# Nanobody mutations at the surface of an NTF2 fold immunity protein

The target was an NTF2 fold immunity protein from the Chryseobacterium group: MKIYLFFLLIVLSCNKKEEVSKYNYQNLSGQEKSQKAIEIAEEKFNEVYGKETMAKEQPLKAKKINDSVWFVSGTFNSKGFGGVAFGEVDVKNQRVIKYSHGE

The starting nanobody, numbered sequentially along the chain, was: QVQLVESGGRLVQTGGSLRLSCAASGDTSNIALTGWFRQAPGKEREFVAAITRDDLGKYYADSVAGRFTISRDNAKNTVALQMNSLKPEDTAIYYCAAVPWGKTGSTYRYWGQGTQVTVSS

The two are predicted to dock like this:
């Protein structure tokens, strides 16, 4: 059935993308994990707060919390503190655990 | 709900030091950022310093940078403000405030009652 084959290919493509995104976490250096945390957080912050807002809060910086979780935050660059995005990122599972934006 | 209680405000002389404490109770795991604000008579409330839940983000107003240090003791659910080299212009009511975790409209939602700091000549 052509419909079932097409649906299966879509599912396999999504799973393949997720599998590739795991990228042998155990083989990443600390610096590579830190950079990956920034990339994961930036994507979420852009989605939630918008690219224009996040451009004002660059650069993002990451700091290790434990073996799989990094804290990521933006930079306060505005007079009187225009706010900054920050959150906790699970780099092993490639997701933002929680986040906020101080105004 | 989160409750914040400041302590440690008192009279000190110019050049002196003072340590303020902010004790948090209630749903403290929901706190993402804790900050200090101050308000002098006849002036607008102004930002002083803030610290994120994980101690990794610390932020200071230019007027206090290098003189004040913010720190957190998560085991005691307290945030401290160490104030050194105090000046008369640091005289104000100091408020502790907190921002919860959340994706939109985050702001300092929880406020303490304030503690008076007076810096004399």
């Amino acid at each position: 059935m052509k419909i079932y084959l097409f649906f299966l290919l879509i599912v396999l493509s999504c799973n393949k993308k997720e599998e590739v995104s795991k990228y042998n976490y155990q083989n990443l250096s600390g610096q590579e994990k830190s950079q990956k945390a920034i990339e994961i957080a930036e994507e979420k912050f852009n989605e939630v707060y918008g690219k224009e807002t996040m451009a004002k809060e660059q650069p993002l910086k990451a700091k290790k919390i434990n073996d799989s979780v990094w804290f990521v935050s933006g930079t306060f660059n505005s007079k009187g503190f225009g706010g900054v995005a920050f959150g906790e990122v699970d780099v092993k599972n490639q997701r933002v655990i929680k986040y906020s934006h101080g105004e | 709900q989160v409750q914040l209680v400041e302590s440690g405000g008192r009279l000190v002389q110019t050049g002196g030091s003072l340590r303020l404490s902010c004790a948090a109770s209630g749903d403290t795991s929901n706190i993402a950022l804790t900050g200090w604000f101050r308000q002098a008579p006849g002036k607008e409330r102004e930002f002083v310093a803030a610290i994120t839940r994980d101690d990794l983000g610390k932020y200071y107003a230019d007027s206090v940078a290098g003189r004040f240090t913010i720190s957190r003791d998560n085991a005691k659910n307290t945030v401290a403000l160490q104030m050194n080299s105090l000046k008369p212009e640091d005289t104000a009511i100091y408020y502790c405030a907190a921002v919860p975790w959340g994706k939109t409209g985050s702001t300092y939602r929880y406020w303490g009652q304030g503690t008076q700091v007076t810096v004399s000549s």

Every structure below, and every gain, loss or tie in binding, was computed rather than measured.

## CDR2 and CDR3 facing the target's strands

The mutant D54I/W101E came out far behind the starting design in the prediction. The binder's Asp54, in CDR2, had sat near the like-charged target Glu88, while Trp101, in CDR3, had rested against target Phe86, Lys98 and Tyr99. The mutant could not be placed reliably on the target. Trading a broad aromatic ring for a carboxylate on that largely nonpolar patch was a plausible cause, although the two mutations were not separated.

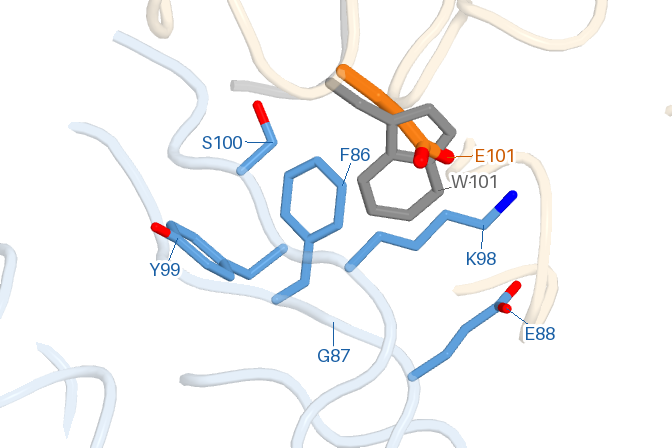
W101E laid onto the earlier pose near target Phe86, Lys98 and Tyr99, with the old side chain gray, the new one orange and target residues blue. The close-ups each come from a single predicted structure, whose polar contacts are dashed; the discussion ignores those that don't recur across predictions.

K103P, in CDR3, left computed binding about level with the starting design, which remained the running best. Proline lay against target Tyr99 just as lysine had, suggesting that this contact needed hydrocarbon surface more than a positive charge. The hydrogen bond from binder Ser106 to target Ser100 disappeared without an evident net cost.

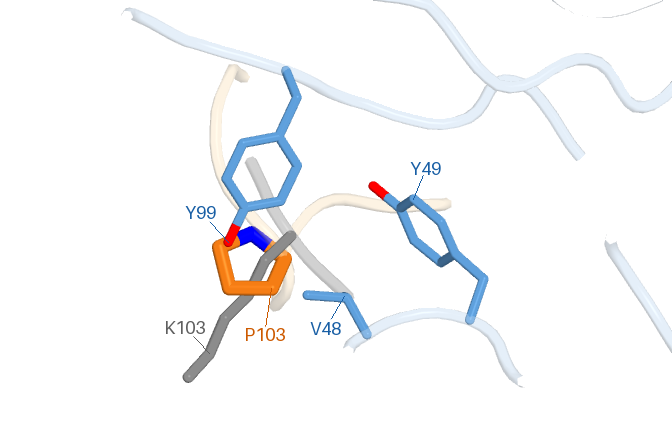
K103P with target Val48, Tyr49 and Tyr99.

With Y59Q, in CDR2, predicted affinity was lower. The binder's tyrosine had lain against target Phe76 and Val84, and the glutamine mutant gave no dependable model of the complex. A flexible, polar amide was probably a poor substitute for a flat ring beside these hydrophobic side chains.

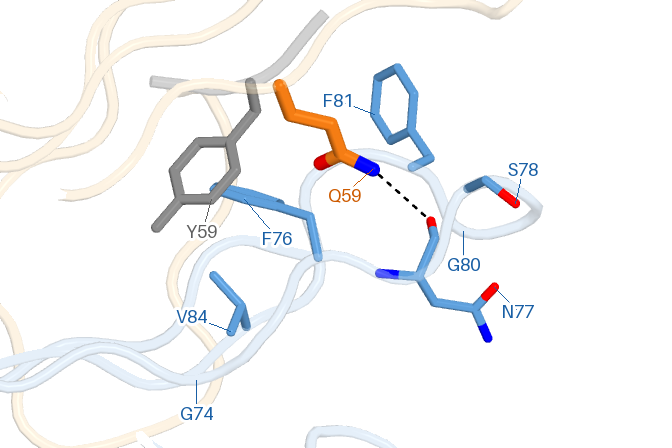
Y59Q near target Phe76, Phe81 and Val84.

Computed binding went down with G105Y. The binder's Gly105, in CDR3, had made no lasting contact with the target, and the mutant's position was uncertain, so contacts did not explain the result. A bulky ring may have crowded the loop or changed its preferred shape.

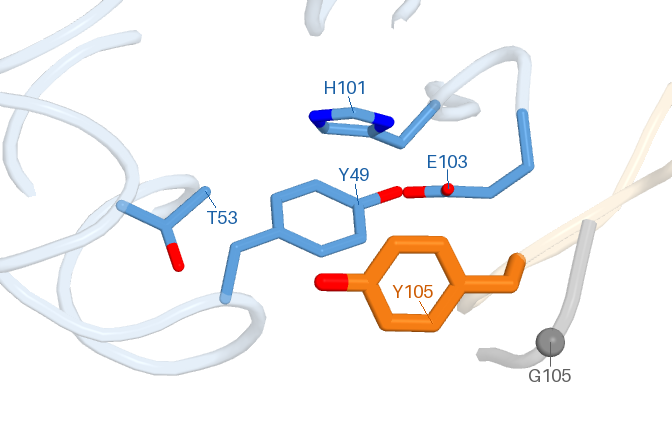
G105Y with target Tyr49, Thr53, His101 and Glu103.

Y59S/K103R came out behind in the prediction. No trustworthy pose showed whether arginine kept the lysine's contact with target Tyr99. Serine removed the ring that had met target Phe76 and Val84, so the result agreed with Y59Q in suggesting a need for that ring, though the arginine may have contributed.

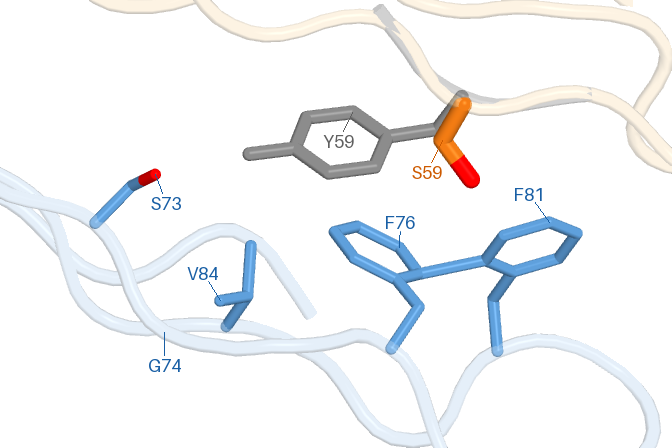
Y59S laid onto the earlier pose near target Ser73, Phe76 and Val84.

For D54G/G102R, predicted affinity was essentially unchanged. Glycine at binder position 54 removed the negative charge near target Glu88 but made no stable contact of its own. Arginine at binder position 102 kept the backbone hydrogen bond to target Tyr99, a bond that involved neither side chain. Both mutations may have been neutral, or one may have offset the other.

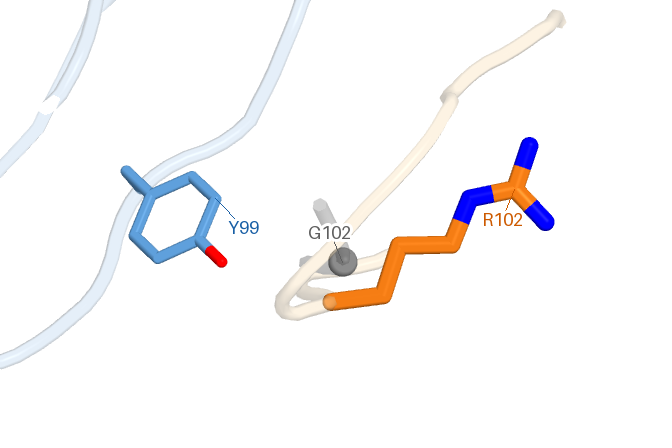
G102R beside target Tyr99.

D54S came out ahead in the prediction and became the running best. Where aspartate had faced the like charge of target Glu88, serine only grazed that residue, Ile65 and Phe71. The binder's Tyr59 also gained a hydrogen bond to target Ser73. Relief of repulsion probably helped, but the earlier double mutants had removed the same charge without a gain, so either serine's small polar side chain mattered too or their second mutations masked the benefit.

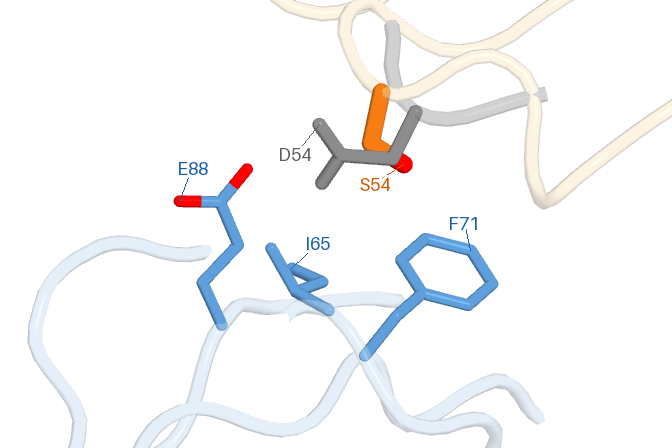
D54S with target Ile65, Phe71 and Glu88.

## CDR3 along target residues 99 to 103

V99F sent computed binding far below that of the running best. The binder's Val99 had made only glancing contact with target Ser100, His101 and Gly102. Phenylalanine instead met target Phe86, and the whole pose shifted. Binder Leu33 and Tyr59 gained contact with target Phe71, but binder Thr52 left target Phe86, and binder Leu56 lost both its packing and its backbone hydrogen bond with target Lys63. The larger ring apparently found room only by displacing CDR2.

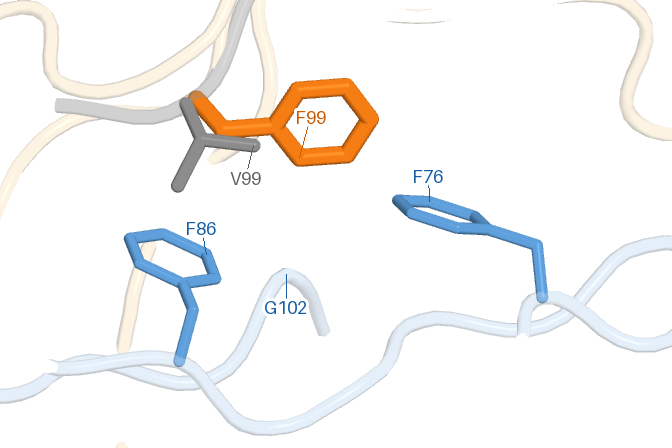
V99F near target Phe76, Phe86 and Gly102, with the old binder laid onto the new pose.

Predicted affinity was higher with K103P/T107H, and both mutations joined D54S in the running best. Proline kept the lysine's contact with target Tyr99 but not the one with Val48. Histidine brushed target His101, where threonine had brushed both His101 and Glu103. These contacts did not explain the gain. The earlier tie for K103P pointed toward the histidine, but that comparison had been made before D54S, so the credit remained uncertain.

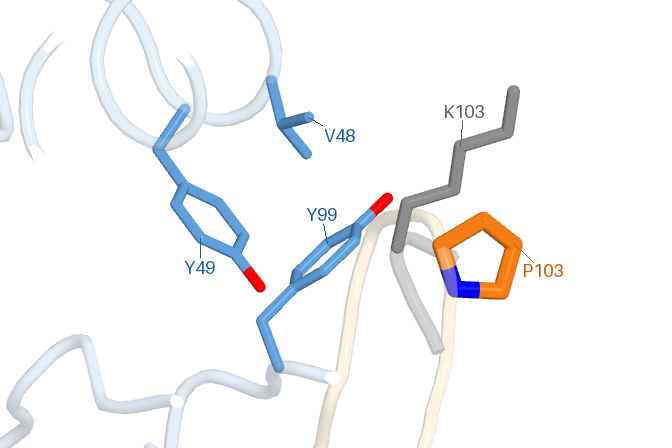
K103P beside target Val48, Tyr49 and Tyr99.

## CDR2 beside target Lys63 and Phe71

The CDR2 mutant T52S/L56V fell behind the running best in the prediction. The binder's Thr52 had touched both target Phe71 and Phe86, whereas serine, lacking the methyl group, reached only Phe71. Valine kept the leucine's backbone hydrogen bond to target Lys63 and its contacts with Lys63 and Phe71, and added Ile65. Among other rearrangements, binder Tyr59 left target Val84, and the framework residue Asp62 lost a hydrogen bond to target Ser78.

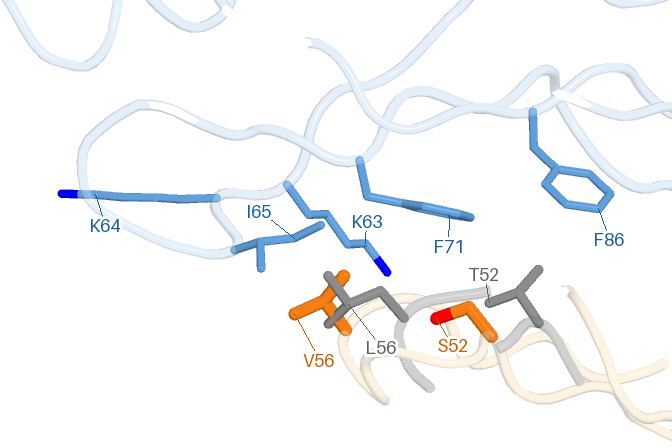
T52S/L56V with target Lys63, Ile65, Phe71 and Phe86.

With L56V alone, computed binding went down sharply. Valine again met target Lys63, Ile65 and Phe71, but this time the backbone hydrogen bond to Lys63 was absent. Despite some new contacts elsewhere, binder Phe47 and Tyr59 both lost target Phe76, and binder Thr52 lost target Phe86. The shorter, beta-branched side chain may have seated the loop differently. The milder loss in the double mutant, which kept the hydrogen bond, was consistent with that bond being useful.

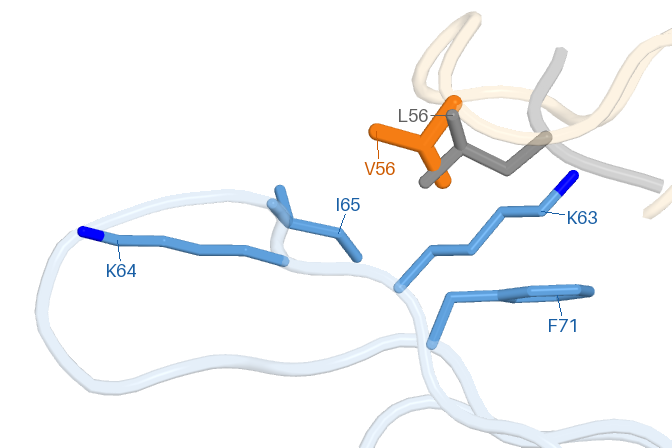
L56V with target Lys63, Lys64, Ile65 and Phe71.

## CDR1 at target Phe86, and neighboring CDR3

L33M/V99Q had a much lower predicted affinity. In CDR1, methionine lay against target Phe86 as leucine had. In CDR3, glutamine skimmed the same target residues as valine, plus Glu103. No lost contact accounted for the drop. Methionine's flexibility or a polar amide in place of a small hydrophobic side chain could each have carried a cost.

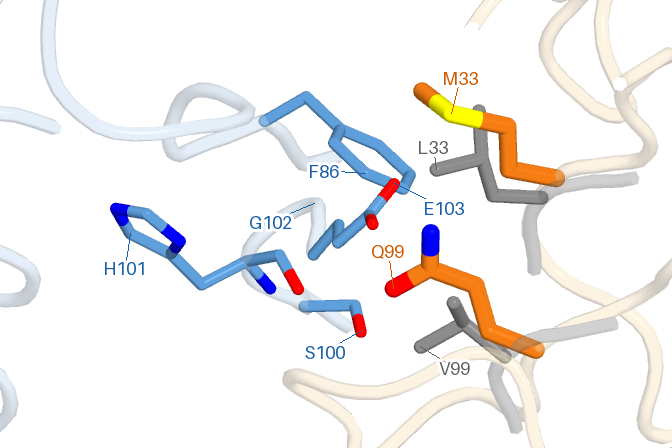
L33M/V99Q near target Phe86, Ser100, His101 and Glu103.

A32L/G105V came out far behind in the prediction. The binder's Ala32 had sat against target Phe86, while its Gly105 had no persistent partner, and the mutant could not be modelled on the target with confidence. Leucine may have been too large for the alanine's space, or valine may have restricted CDR3; the pair did not distinguish these possibilities.

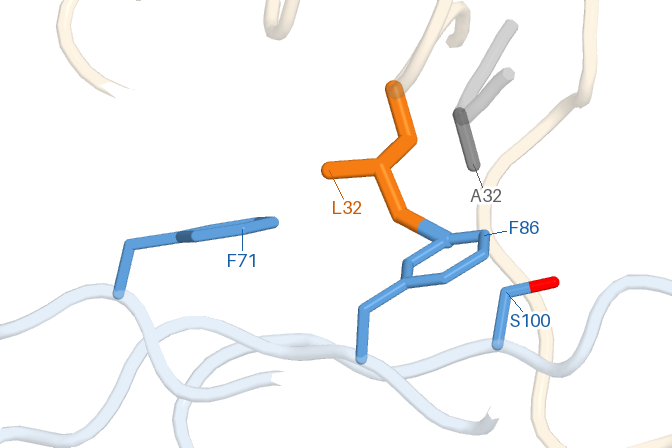
A32L with target Phe71, Phe86 and Ser100.

## The surfaces around target Phe71 and Tyr49

Computed binding dropped steeply with S54I/S106Y. Isoleucine settled against target Ile65 and Phe71, where serine had made only light contact. Tyrosine kept the contact of position 106 with target His101 and added packing and a backbone hydrogen bond with Glu103. However, binder Leu56 lost its backbone hydrogen bond to target Lys63, and binder Arg53 came near the like-charged target Lys98. Those costs may have outweighed the richer contacts at the mutated sites.

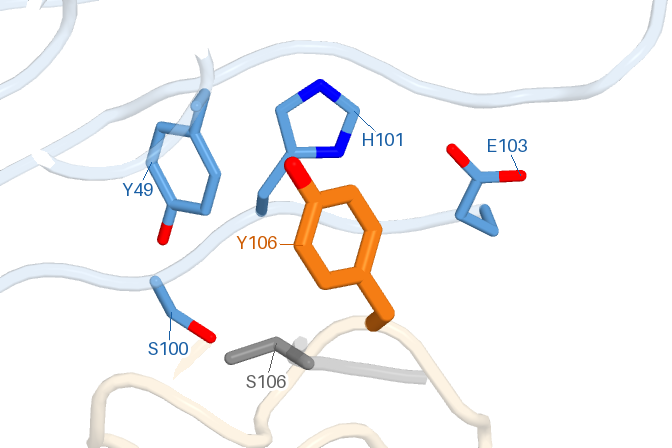
S106Y with target Tyr49, Ser100, His101 and Glu103.

For T52L/G57I, both in CDR2, predicted affinity was far lower. Leucine kept the threonine's contacts with target Phe71 and Phe86, and isoleucine pressed on Phe71, which glycine had hardly reached. In the binder's framework, Phe47 lost target Phe76 and Asp62 lost its hydrogen bond to target Ser78. The added bulk may have levered the framework away from that target loop.

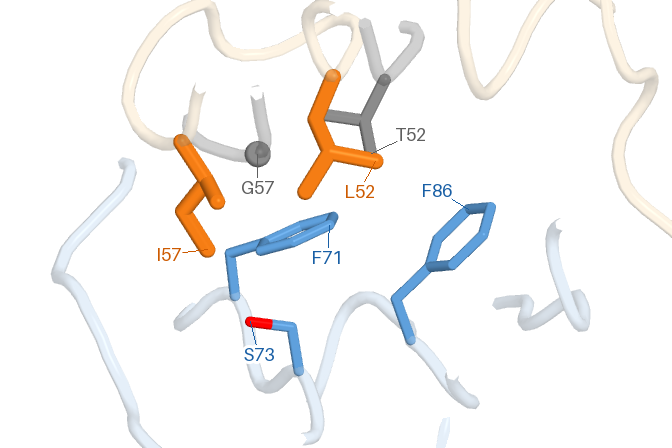
T52L/G57I beside target Phe71, Ser73 and Phe86.

T52S on its own came out behind in the prediction. Serine again kept target Phe71 and lost Phe86, and a new contact between binder Phe37 and target Phe81 did not compensate. This mutant isolated the threonine's methyl group, which seemed to help the binder span the two aromatic rings.

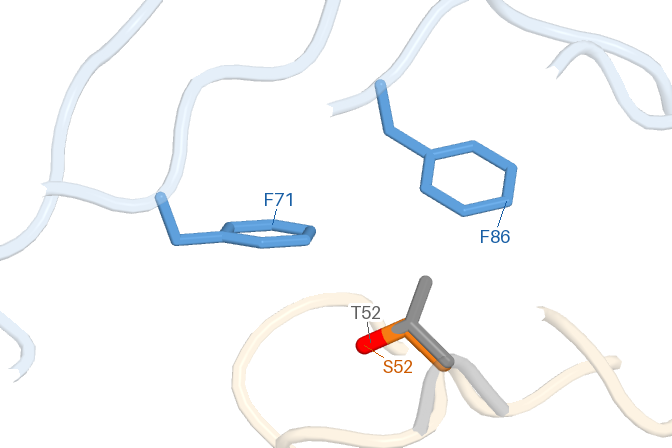
T52S with target Phe71 and Phe86.

L56I/P103E brought computed binding down by a large margin. Isoleucine preserved the backbone hydrogen bond to target Lys63 and the contacts with Lys63 and Phe71, adding Ala62. Glutamate stayed against target Tyr99 and gained a backbone hydrogen bond to Tyr49. The contacts left the loss unexplained. Beta branching at position 56, shared with valine, was one suspect, and a negative charge in place of the rigid proline was another.

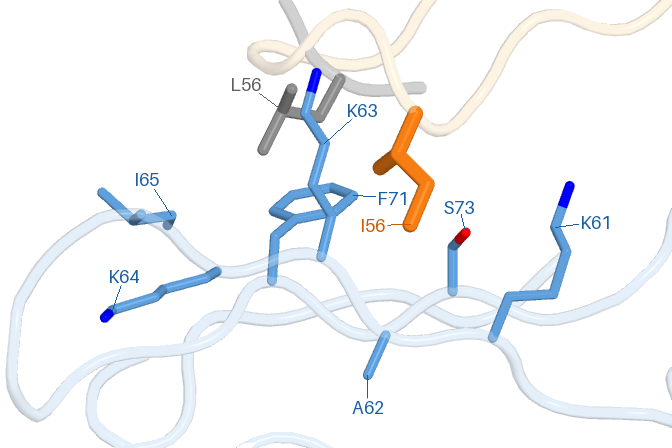
L56I near target Ala62, Lys63, Ile65 and Phe71.

## CDR1 and binder residues 102 to 106

Predicted affinity was much lower for L33I/G102T. The binder's Leu33 had contacted target Phe86, and its Gly102 had paired backbone to backbone with target Tyr99; the mutant had no reliable pose to compare. Both mutations put a branch next to the backbone, which may have disturbed either interaction. Arginine had earlier preserved the bond at position 102, so a strict need for glycine was unlikely.

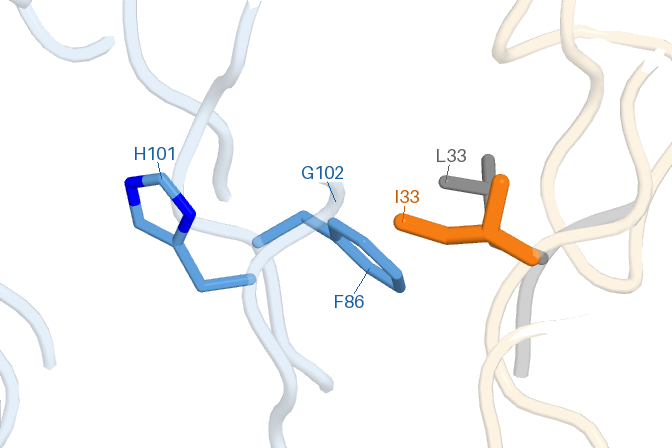
L33I laid onto the earlier pose near target Phe86, His101 and Gly102.

With G105D/S106R, computed binding went up, and the mutant became the running best. Aspartate, like the glycine before it, had no steady partner on the target. Arginine kept the serine's contact with target His101 and also reached Tyr49 on a target helix. Its long chain and flat guanidinium group suited aromatic neighbors, a plausible source of the gain, but neither mutation was tested alone.

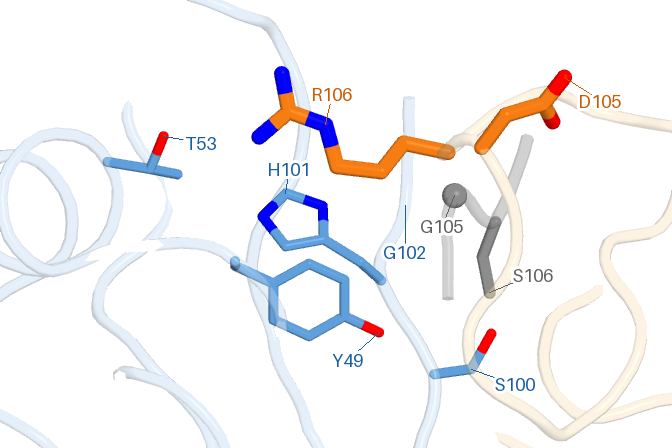
G105D/S106R with target Tyr49, Thr53, Ser100 and His101.

## The whole interface

The overall best design carried D54S/K103P/G105D/S106R/T107H and came out far ahead of the start in the prediction, with a confidently modelled interface. Its sequence was: QVQLVESGGRLVQTGGSLRLSCAASGDTSNIALTGWFRQAPGKEREFVAAITRSDLGKYYADSVAGRFTISRDNAKNTVALQMNSLKPEDTAIYYCAAVPWGPTDRHYRYWGQGTQVTVSS

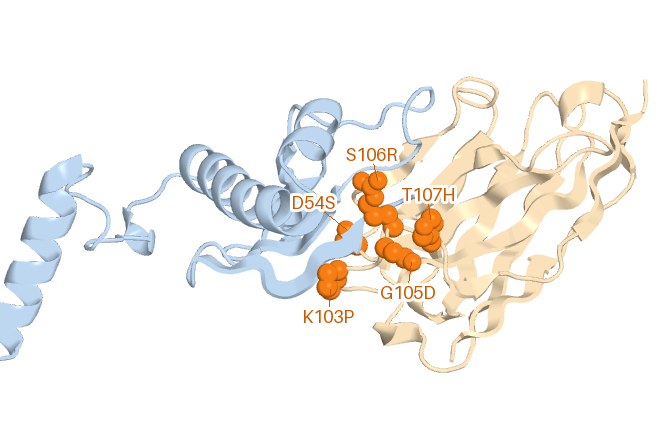
The final complex, with the target pale blue, the binder pale orange and side chains that differ from the start as orange spheres.

The predictions favored a binder that preserved a close fit to the target's aromatic surface. Binder Ala32, Leu33, Thr52 and Trp101 gathered around target Phe86, Leu56 held target Lys63 and Phe71, and Tyr59 met target Ser73, Phe76 and Val84. Single mutations supported threonine at 52, leucine at 56, an aromatic ring at 59 and a compact side chain at 99. The case for a small residue at 32, leucine at 33 and tryptophan at 101 rested on contacts and double mutants. Binder Pro100 and Gly102 supplied backbone hydrogen bonds to target Ser100 and Tyr99. In the unmutated framework, Phe47 met target Phe76, and Asp62 formed a hydrogen bond with target Ser78 and a salt bridge with Lys79.

Around that core, the predictions favored a small, neutral serine at binder position 54, near target Glu88. They also favored two pairs in CDR3: Pro103 with His107, which in the final model hydrogen-bonded to target Glu103, and Asp105 with Arg106, which reached target Tyr49. They disfavored a like charge beside target Glu88, trimming binder residues 52, 56 or 59, and mutants with beta branching at 56, added bulk at 99 or larger hydrophobic residues at 105. Extra contacts at a mutated site did not raise predicted affinity when they came at the expense of the binder's hold on target Lys63 or Phe76.